Substitutions in a nanobody against a Devosia TIGR02301 family protein

The target was a TIGR02301 family protein from Devosia.

Target sequence: MLAKTLAPLFLTLTLTAPALAIDPPYQRQMERLAEVMGSLYYLQPLCKAGSEDWRAQMSELITLDEPDEDRRQRLAGAFNSGYTGFSRLHRQCTSASREALTRLLVEAQQLVRSIHTRFAE

Starting nanobody (VHH): QWQLVESGGGLVQAGGSLRLSCTASGFTFSKAELGWYRQTAGNEREWVALIFTGALTSYADSVKGRFTISRDNAKNTVYLQMNSLKPEDTAVYYCTAPARLPGSRKFREYWGQGTPVTVSS

Co-folded model of the target and the binder:
């Protein structure tokens, strides 16, 4: 007579992770883009180097992205940080100001591509 | 049924203009960075233009100054205005957009079927 095999009863603890508001894969790039837009909002009028309304562009970005409140606040904070950071360093338009403006415009175009790449993936 | 439908392609003389349109049906361009790509025979698909907001655009070097991307969110439509066309612009033009899956926060990248453009010398 063979002994009955006792199968161990494993209590599977199902760890239910809380339903997270998961950031999209492009959230870091979007925050940097918002920061760049805030910097441009300060620098372009300072240097008279374009007529774009970067605050209005930020509002359009929010409308198109439809972020939840946490993401919206982070994007708005990034925009304000960009503005404040450049307002502390650039009191008048100098050659350094124009160099920064050029680099920021190029970076904005690169971020548009980078964000798209994360969509296309 | 979700689809993108390109239109506006055709045969045009060098130096001419065409306006491509791409309309979404079954979904909305919300949270969408929109794009145009093109493909010539025997080559990889080449990006042409990307748009997020009205001022946040990016263009391939070969088309800068000649092509303009724009969007009309009320019509779920993205446009590519192509001016000063050259024989090397001959390609099949595709639009692309991410769209939200029904009942989900995830996106799927959609492509149109393409619209052929032929520029004769």
């Amino acid at each position: 007579m063979l002994a009955k095999t006792l199968a161990p009863l494993f209590l599977t603890l199902t760890l239910t992770a809380p339903a997270l508001a998961i950031d999209p894969p492009y959230q870091r790039q979007m925050e940097r883009l918002a920061e760049v837009m805030g910097s441009l909002y300060y620098l372009q009028p300072l240097c008279k180097a374009g007529s774009e309304d970067w605050r209005a562009q930020m509002s359009e970005l929010i409308t198109l992205d439809e972020p939840d409140e946490d993401r919206r606040q982070r994007l708005a904070g990034a925009f304000n940080s960009g503005y404040t950071g450049f307002s502390r360093l650039h009191r008048q338009c100098t050659s350094a100001s124009r160099e920064a403006l050029t680099r920021l415009l190029v970076e904005a175009q690169q971020l548009v591509r980078s964000i798209h790449t994360r969509f296309a993936e | 049924q979700w689809q993108l439908v390109e239109s506006g392609g055709g045969l045009v003389q060098a130096g001419g203009s065409l306006r491509l349109s791409c309309t979404a049906s079954g979904f909305t361009f919300s949270k969408a960075e929109l794009g145009w790509y093109r493909q010539t025979a025997g080559n990889e698909r080449e990006w042409v233009a990307l748009i997020f907001t009205g001022a946040l655009t990016s263009y391939a070097d070969s088309v800068k100054g000649r092509f303009t991307i724009s969007r009309d969110n009320a019509k779920n439509t993205v446009y590519l205005q192509m001016n000063s066309l050259k024989p090397e612009d001959t390609a099949v033009y595709y639009c692309t957009a991410p769209a939200r899956l029904p009942g989900s926060r995830k996106f799927r990248e959609y492509w149109g079927q393409g619209t052929p453009v032929t520029v004769s010398s």

All structures and binding outcomes here are predictions, with no affinity measurements behind them.

1. The first mutant carried A55Y in the binder's CDR2 (residues are numbered sequentially along each chain), and its predicted binding was greatly reduced relative to the starting design, the first incumbent. A55 had rested against target W54 and Q57, with a hydrogen bond from its backbone to Q57. The mutant could not be placed reliably on the target, perhaps because a rigid ring did not fit where the backbone approached so closely.

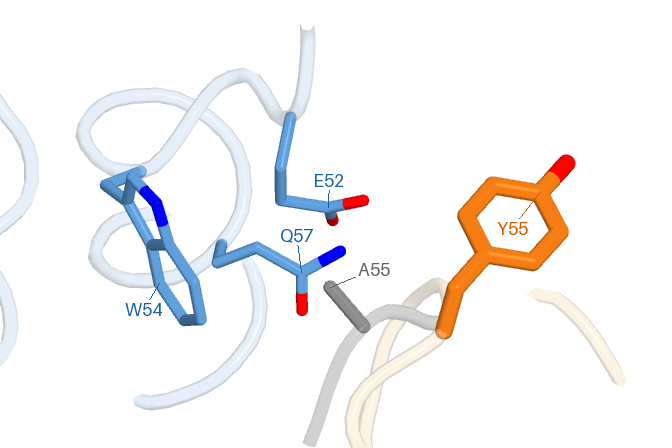
A55Y beside target E52, W54 and Q57, with the old side chain in gray, the new one in orange and target residues in blue. Only one of the repeated predictions is pictured each time, with dashes for its possible hydrogen bonds; the text goes by what most predictions agree on, which may be fewer bonds.

2. Together, P98N and R100G in CDR3 were expected to reduce affinity sharply. Binder P98 had only grazed target F119, and R100 had no consistent partner, yet the mutant lacked a dependable binding mode. Those sparse contacts did not explain the loss, and neither substitution could be blamed alone.

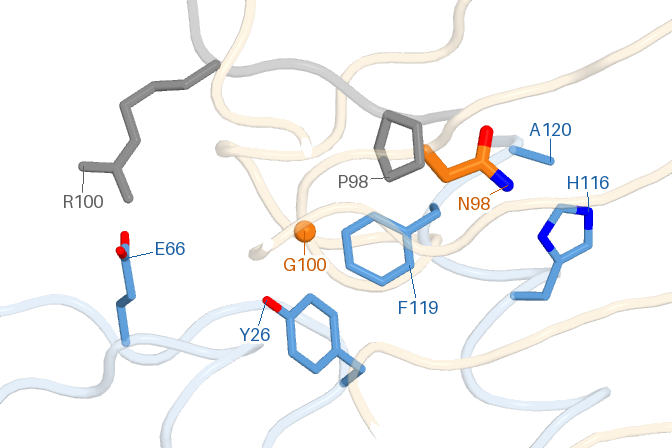
P98N and R100G, overlaid on the incumbent's pose, near target E66, H116, F119 and A120.

3. The CDR2 substitution T53Y was expected to hurt badly. Threonine had hydrogen-bonded to target Q57 while lying against E60 and L61, and with tyrosine no trustworthy complex emerged. Tyrosine also has a hydroxyl, but holds it much farther from the backbone, probably too far to serve the same partner.

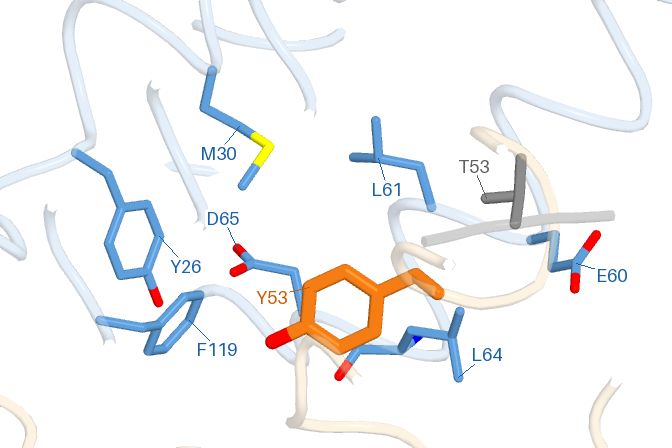
T53Y, superimposed on the incumbent's pose, with target M30, E60, L61 and L64.

4. Predicted binding was much reduced by L50V in CDR2 combined with P98E in CDR3. Binder L50 had leaned on target R113 and H116, while P98 lay at the edge of target F119. The mutant's placement was uncertain. The shorter valine may have fallen short of the helix, or the new negative charge may have been unwelcome, but the two effects could not be separated.

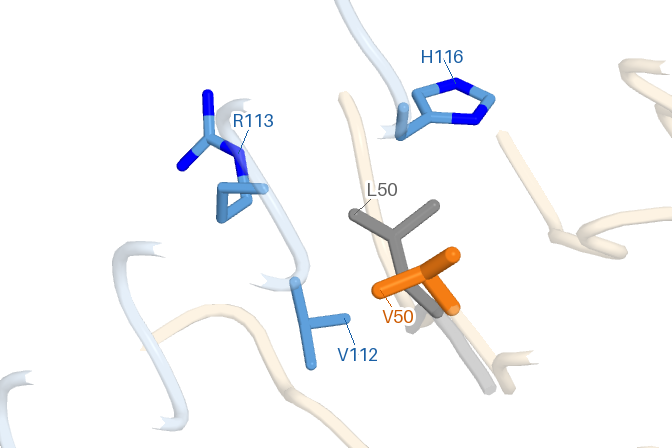
L50V, laid onto the incumbent's pose, beside target V112, R113 and H116.

5. L56W, in CDR2, was expected to reduce affinity greatly. Leucine had occupied a hydrophobic patch formed by target L33, M37, W54 and V112. Tryptophan is also hydrophobic, yet it gave no convincing bound arrangement, suggesting that its broad double ring exceeded the space available.

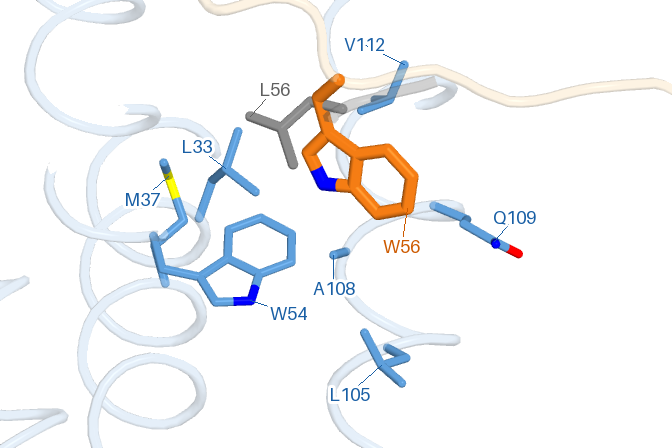
L56W, overlaid on the incumbent's pose, among target L33, M37, W54 and V112.

6. With T53H in CDR2, predicted binding was again severely reduced. No reliable structure showed whether histidine could replace threonine's hydrogen bond to target Q57 or its fit against E60 and L61. As with tyrosine, a capacity for hydrogen bonding apparently did not make up for a different size and shape.

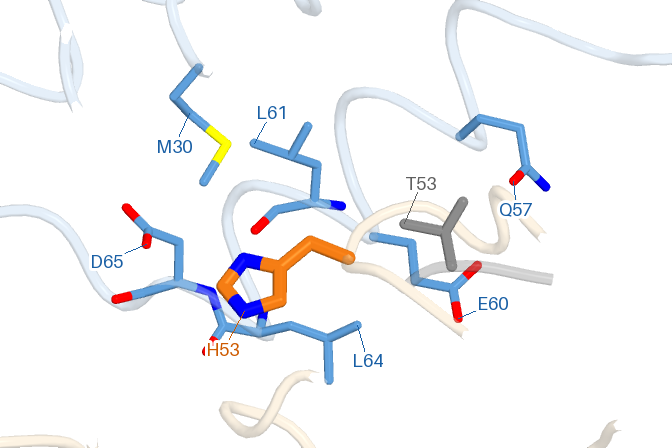
T53H, set onto the incumbent's pose, near target Q57, E60, L61 and L64.

7. The mutant carrying F52W in CDR2 had strongly reduced predicted binding. Phenylalanine had touched target M30, L61 and L64. Tryptophan kept M30 and L61 and reached target L33 and I115, but gave up L64. In CDR1, binder K31 lost target E66 and binder E33 lost target F119. The larger ring seemed to find its new partners at the cost of displacing a neighboring loop.

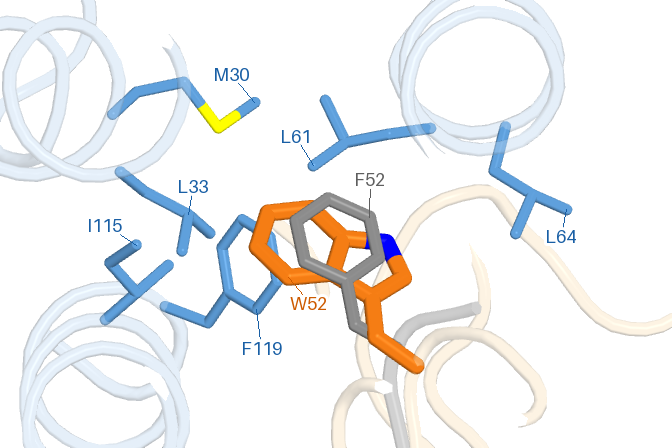
F52W with target M30, L33, L61, L64 and I115.

8. Pairing L50I with L56F, both in CDR2, was expected to hurt severely. Binder L50 had covered target R113 and H116, and L56 had sat in the patch around target M37 and W54. The mutant could not be positioned with confidence. Both substitutions preserved hydrophobicity, so shape was the likely problem, whether from the shifted branch of isoleucine, the ring of phenylalanine or both.

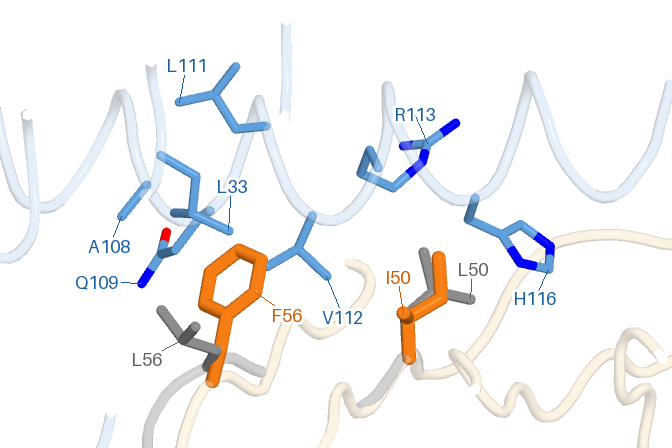
L56F and L50I, overlaid on the incumbent's pose, with target L33, V112, R113 and H116.

9. T53S in CDR2 greatly reduced predicted binding. Serine retained a hydroxyl that could in principle reach target Q57, but no well-defined complex formed in the model. Threonine's extra methyl group may have supported packing against target E60 and L61 or helped to aim the hydroxyl. Both larger and smaller replacements had now fared poorly here.

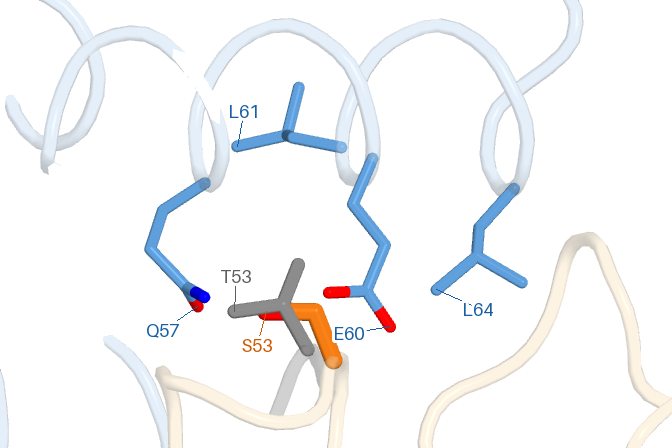
T53S, superimposed on the incumbent's pose, beside target Q57, E60, L61 and L64.

10. A55K in CDR2 with R105K in CDR3 was expected to reduce affinity. Binder K55 kept alanine's contacts with target W54 and Q57, including the backbone hydrogen bond, and also reached target E52. Binder K105 lost arginine's glancing contact with target I22. These small differences did not clearly account for the decline or show which substitution caused it.

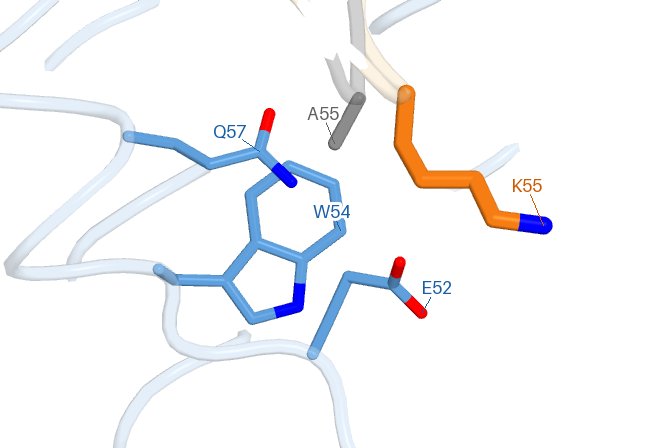
A55K next to target E52, W54 and Q57.

11. Predicted binding was heavily reduced by L56D in CDR2. Leucine's contacts with target L33, M37, W54 and V112 gave way to an uncertain placement of the whole binder. Burying a carboxylate among nonpolar side chains strips away its water without supplying a partner, a plausible reason for the loss.

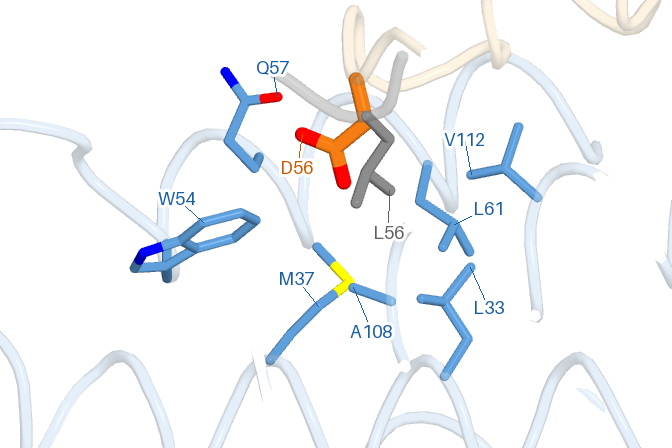
L56D, laid onto the incumbent's pose, among target L33, M37, W54 and V112.

12. At the same binder position, L56V was expected to hurt a great deal. Valine remained nonpolar but produced no credible complex, possibly because it was too short to fill the patch between target L33, M37, W54 and V112. Taken with tryptophan and aspartate, it suggested that this site needed leucine's dimensions as well as its hydrophobicity. The starting design was still the incumbent.

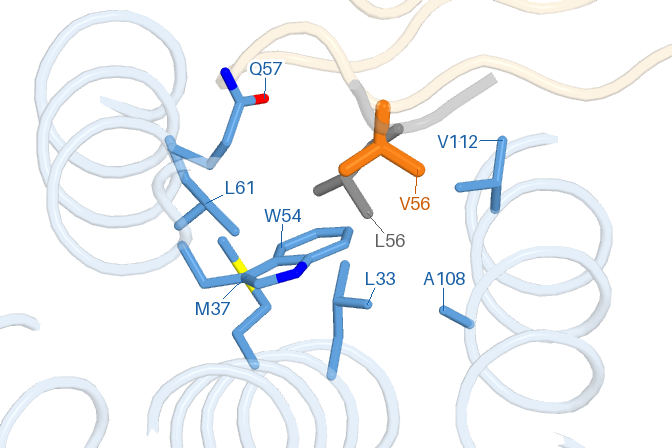
L56V, set onto the incumbent's pose, with target L33, M37, W54 and V112.

13. F52L in CDR2 was expected to enhance affinity, and this mutant became the incumbent. Of phenylalanine's partners, target M30, L61 and L64, leucine retained only L61, so the contacts alone did not explain the gain. Given the result with tryptophan, a smaller and more flexible side chain may have let the surrounding interface settle more comfortably.

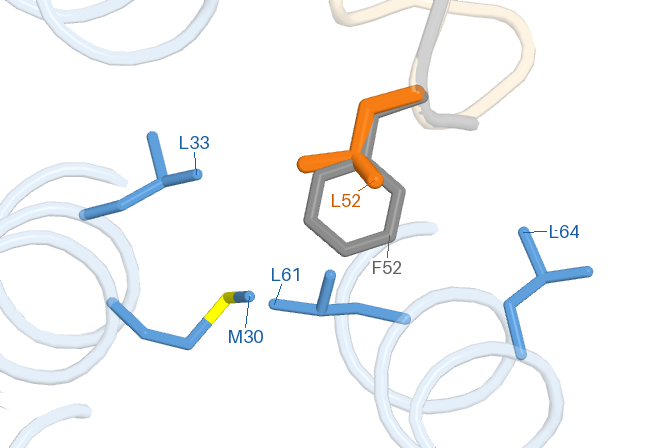
F52L near target M30, L33, L61 and L64.

14. Adding E33G in CDR1 and E109Q in CDR3 improved predicted binding, and both were carried forward with F52L. Binder E33 had lain against target V112, H116 and F119 and hydrogen-bonded to the H116 backbone, whereas glycine merely brushed H116 and F119. Binder residue 109 skimmed target H116 both before and after. Meanwhile, binder L52 moved from target L61 to V112 and I115. Removing the side chain at 33 may have opened that surface to leucine, but the mutant also shed two negative charges, and neither substitution was tested alone.

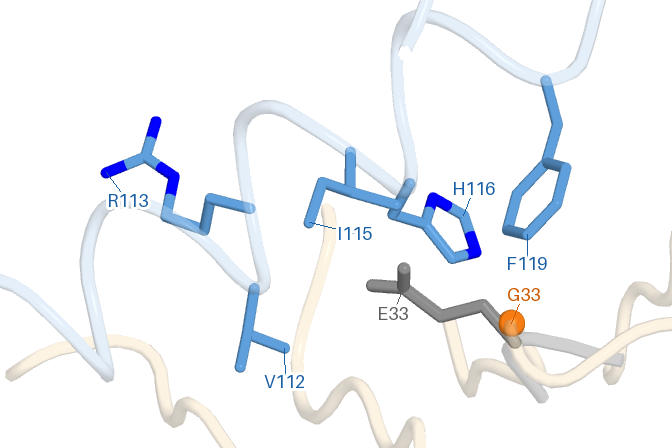
E33G beside target V112, I115, H116 and F119.

15. G33S in CDR1 left predicted binding essentially unchanged, so the incumbent kept glycine. Serine turned glycine's faint contacts into a hydrogen bond to target H116 and packing against F119, and binder L52 regained target L61. However, the backbone of binder G54 lost a hydrogen bond to target E60. A small side chain appeared to be tolerated, with gains and losses perhaps canceling.

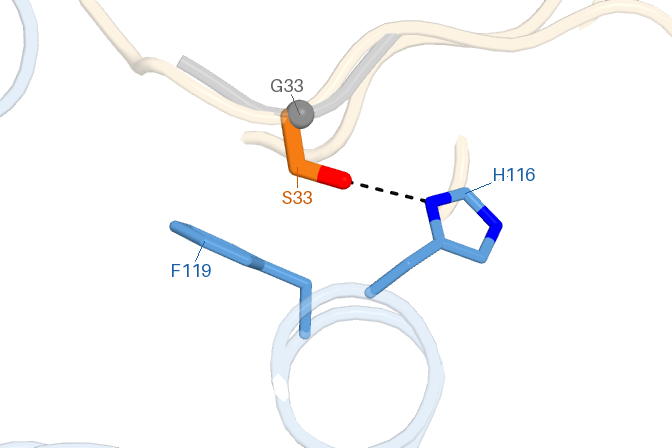
G33S with target H116 and F119.

16. The CDR3 substitution P98K was expected to help, and it joined the incumbent. Proline had contacted only target F119. Lysine lay along target H116, F119 and A120 and donated hydrogen bonds to the backbone of H116 and T117. Carbonyls at the C-terminal end of a helix often suit a positive side chain, which probably favored lysine here. The earlier asparagine and glutamate mutants were consistent with this, although each carried a second substitution. Elsewhere, binder L52 gained target L61 and H116, binder K31 traded target D65 and F119 for T63, and binder G54 lost its backbone hydrogen bond to target E60.

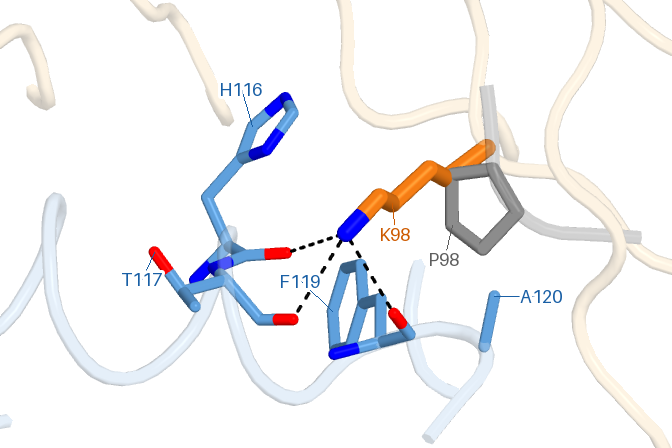
P98K alongside target H116, T117, F119 and A120.

17. When G33H was made in CDR1, predicted binding was sharply reduced. Glycine had scarcely reached target L64 and H116, while histidine sat against H116 and F119. Binder T53 picked up target L64, but binder L52 lost target F119, and binder K31 lost target T63 and E66. The ring probably competed with leucine for space and pushed CDR1 out of position.

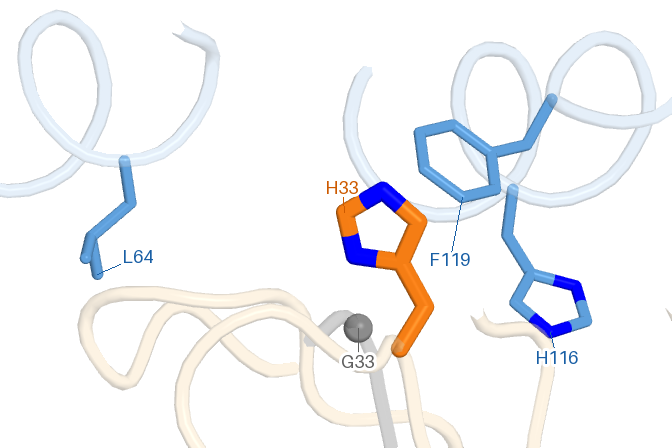
G33H near target L64, H116 and F119.

18. L52Y in CDR2 was expected to reduce affinity steeply, and the incumbent stood. Tyrosine kept leucine's contacts with target I115, H116 and F119 and hydrogen-bonded to both the backbone and side chain of H116. It gave up target L61 and V112, however, and binder K98 lost its hydrogen bond to target T117 and its contact with A120. The new polar bonds apparently could not repay the disturbed fit.

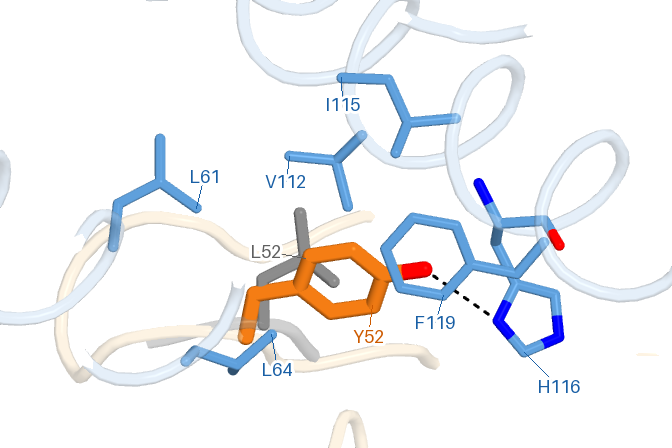
L52Y among target L61, V112, I115, H116 and F119.

The best design overall carried E33G, F52L, P98K and E109Q. Its predicted binding was greatly improved over the start, and its interface was modeled with confidence.

Final nanobody: QWQLVESGGGLVQAGGSLRLSCTASGFTFSKAGLGWYRQTAGNEREWVALILTGALTSYADSVKGRFTISRDNAKNTVYLQMNSLKPEDTAVYYCTAKARLPGSRKFRQYWGQGTPVTVSS

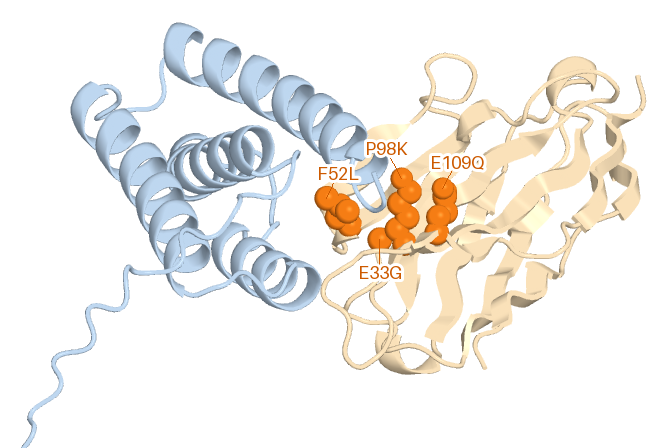
The whole final complex, with the target in pale blue, the binder in pale orange and the side chains that differ from the start as orange spheres.

Against this target, the predictions favored a closely fitted CDR2. Binder position 56 preferred leucine for the hydrophobic patch of target L33, M37, W54, L61 and V112. Position 52 also preferred leucine, which spanned target L61, V112, I115, H116 and F119. Threonine at 53 hydrogen-bonded to target Q57, as did the backbone of the small binder residues G54 and A55. Binder L50 and framework W47 covered target R113, although neither was varied on its own.

Around this core, the predictions favored glycine or serine at binder position 33 and lysine at 98, reaching the backbone of target H116 and T117. In the final model, binder K31 formed a salt bridge with target E66, and binder R100 with target D65 and E66, which suggested keeping both positive. The predictions argued against aromatic rings at binder positions 33, 52, 53, 55 and 56, against shortening T53 or L56, and against an acidic residue at 56. They favored side chains that fitted alongside their neighbors over those that gained contacts at their neighbors' expense.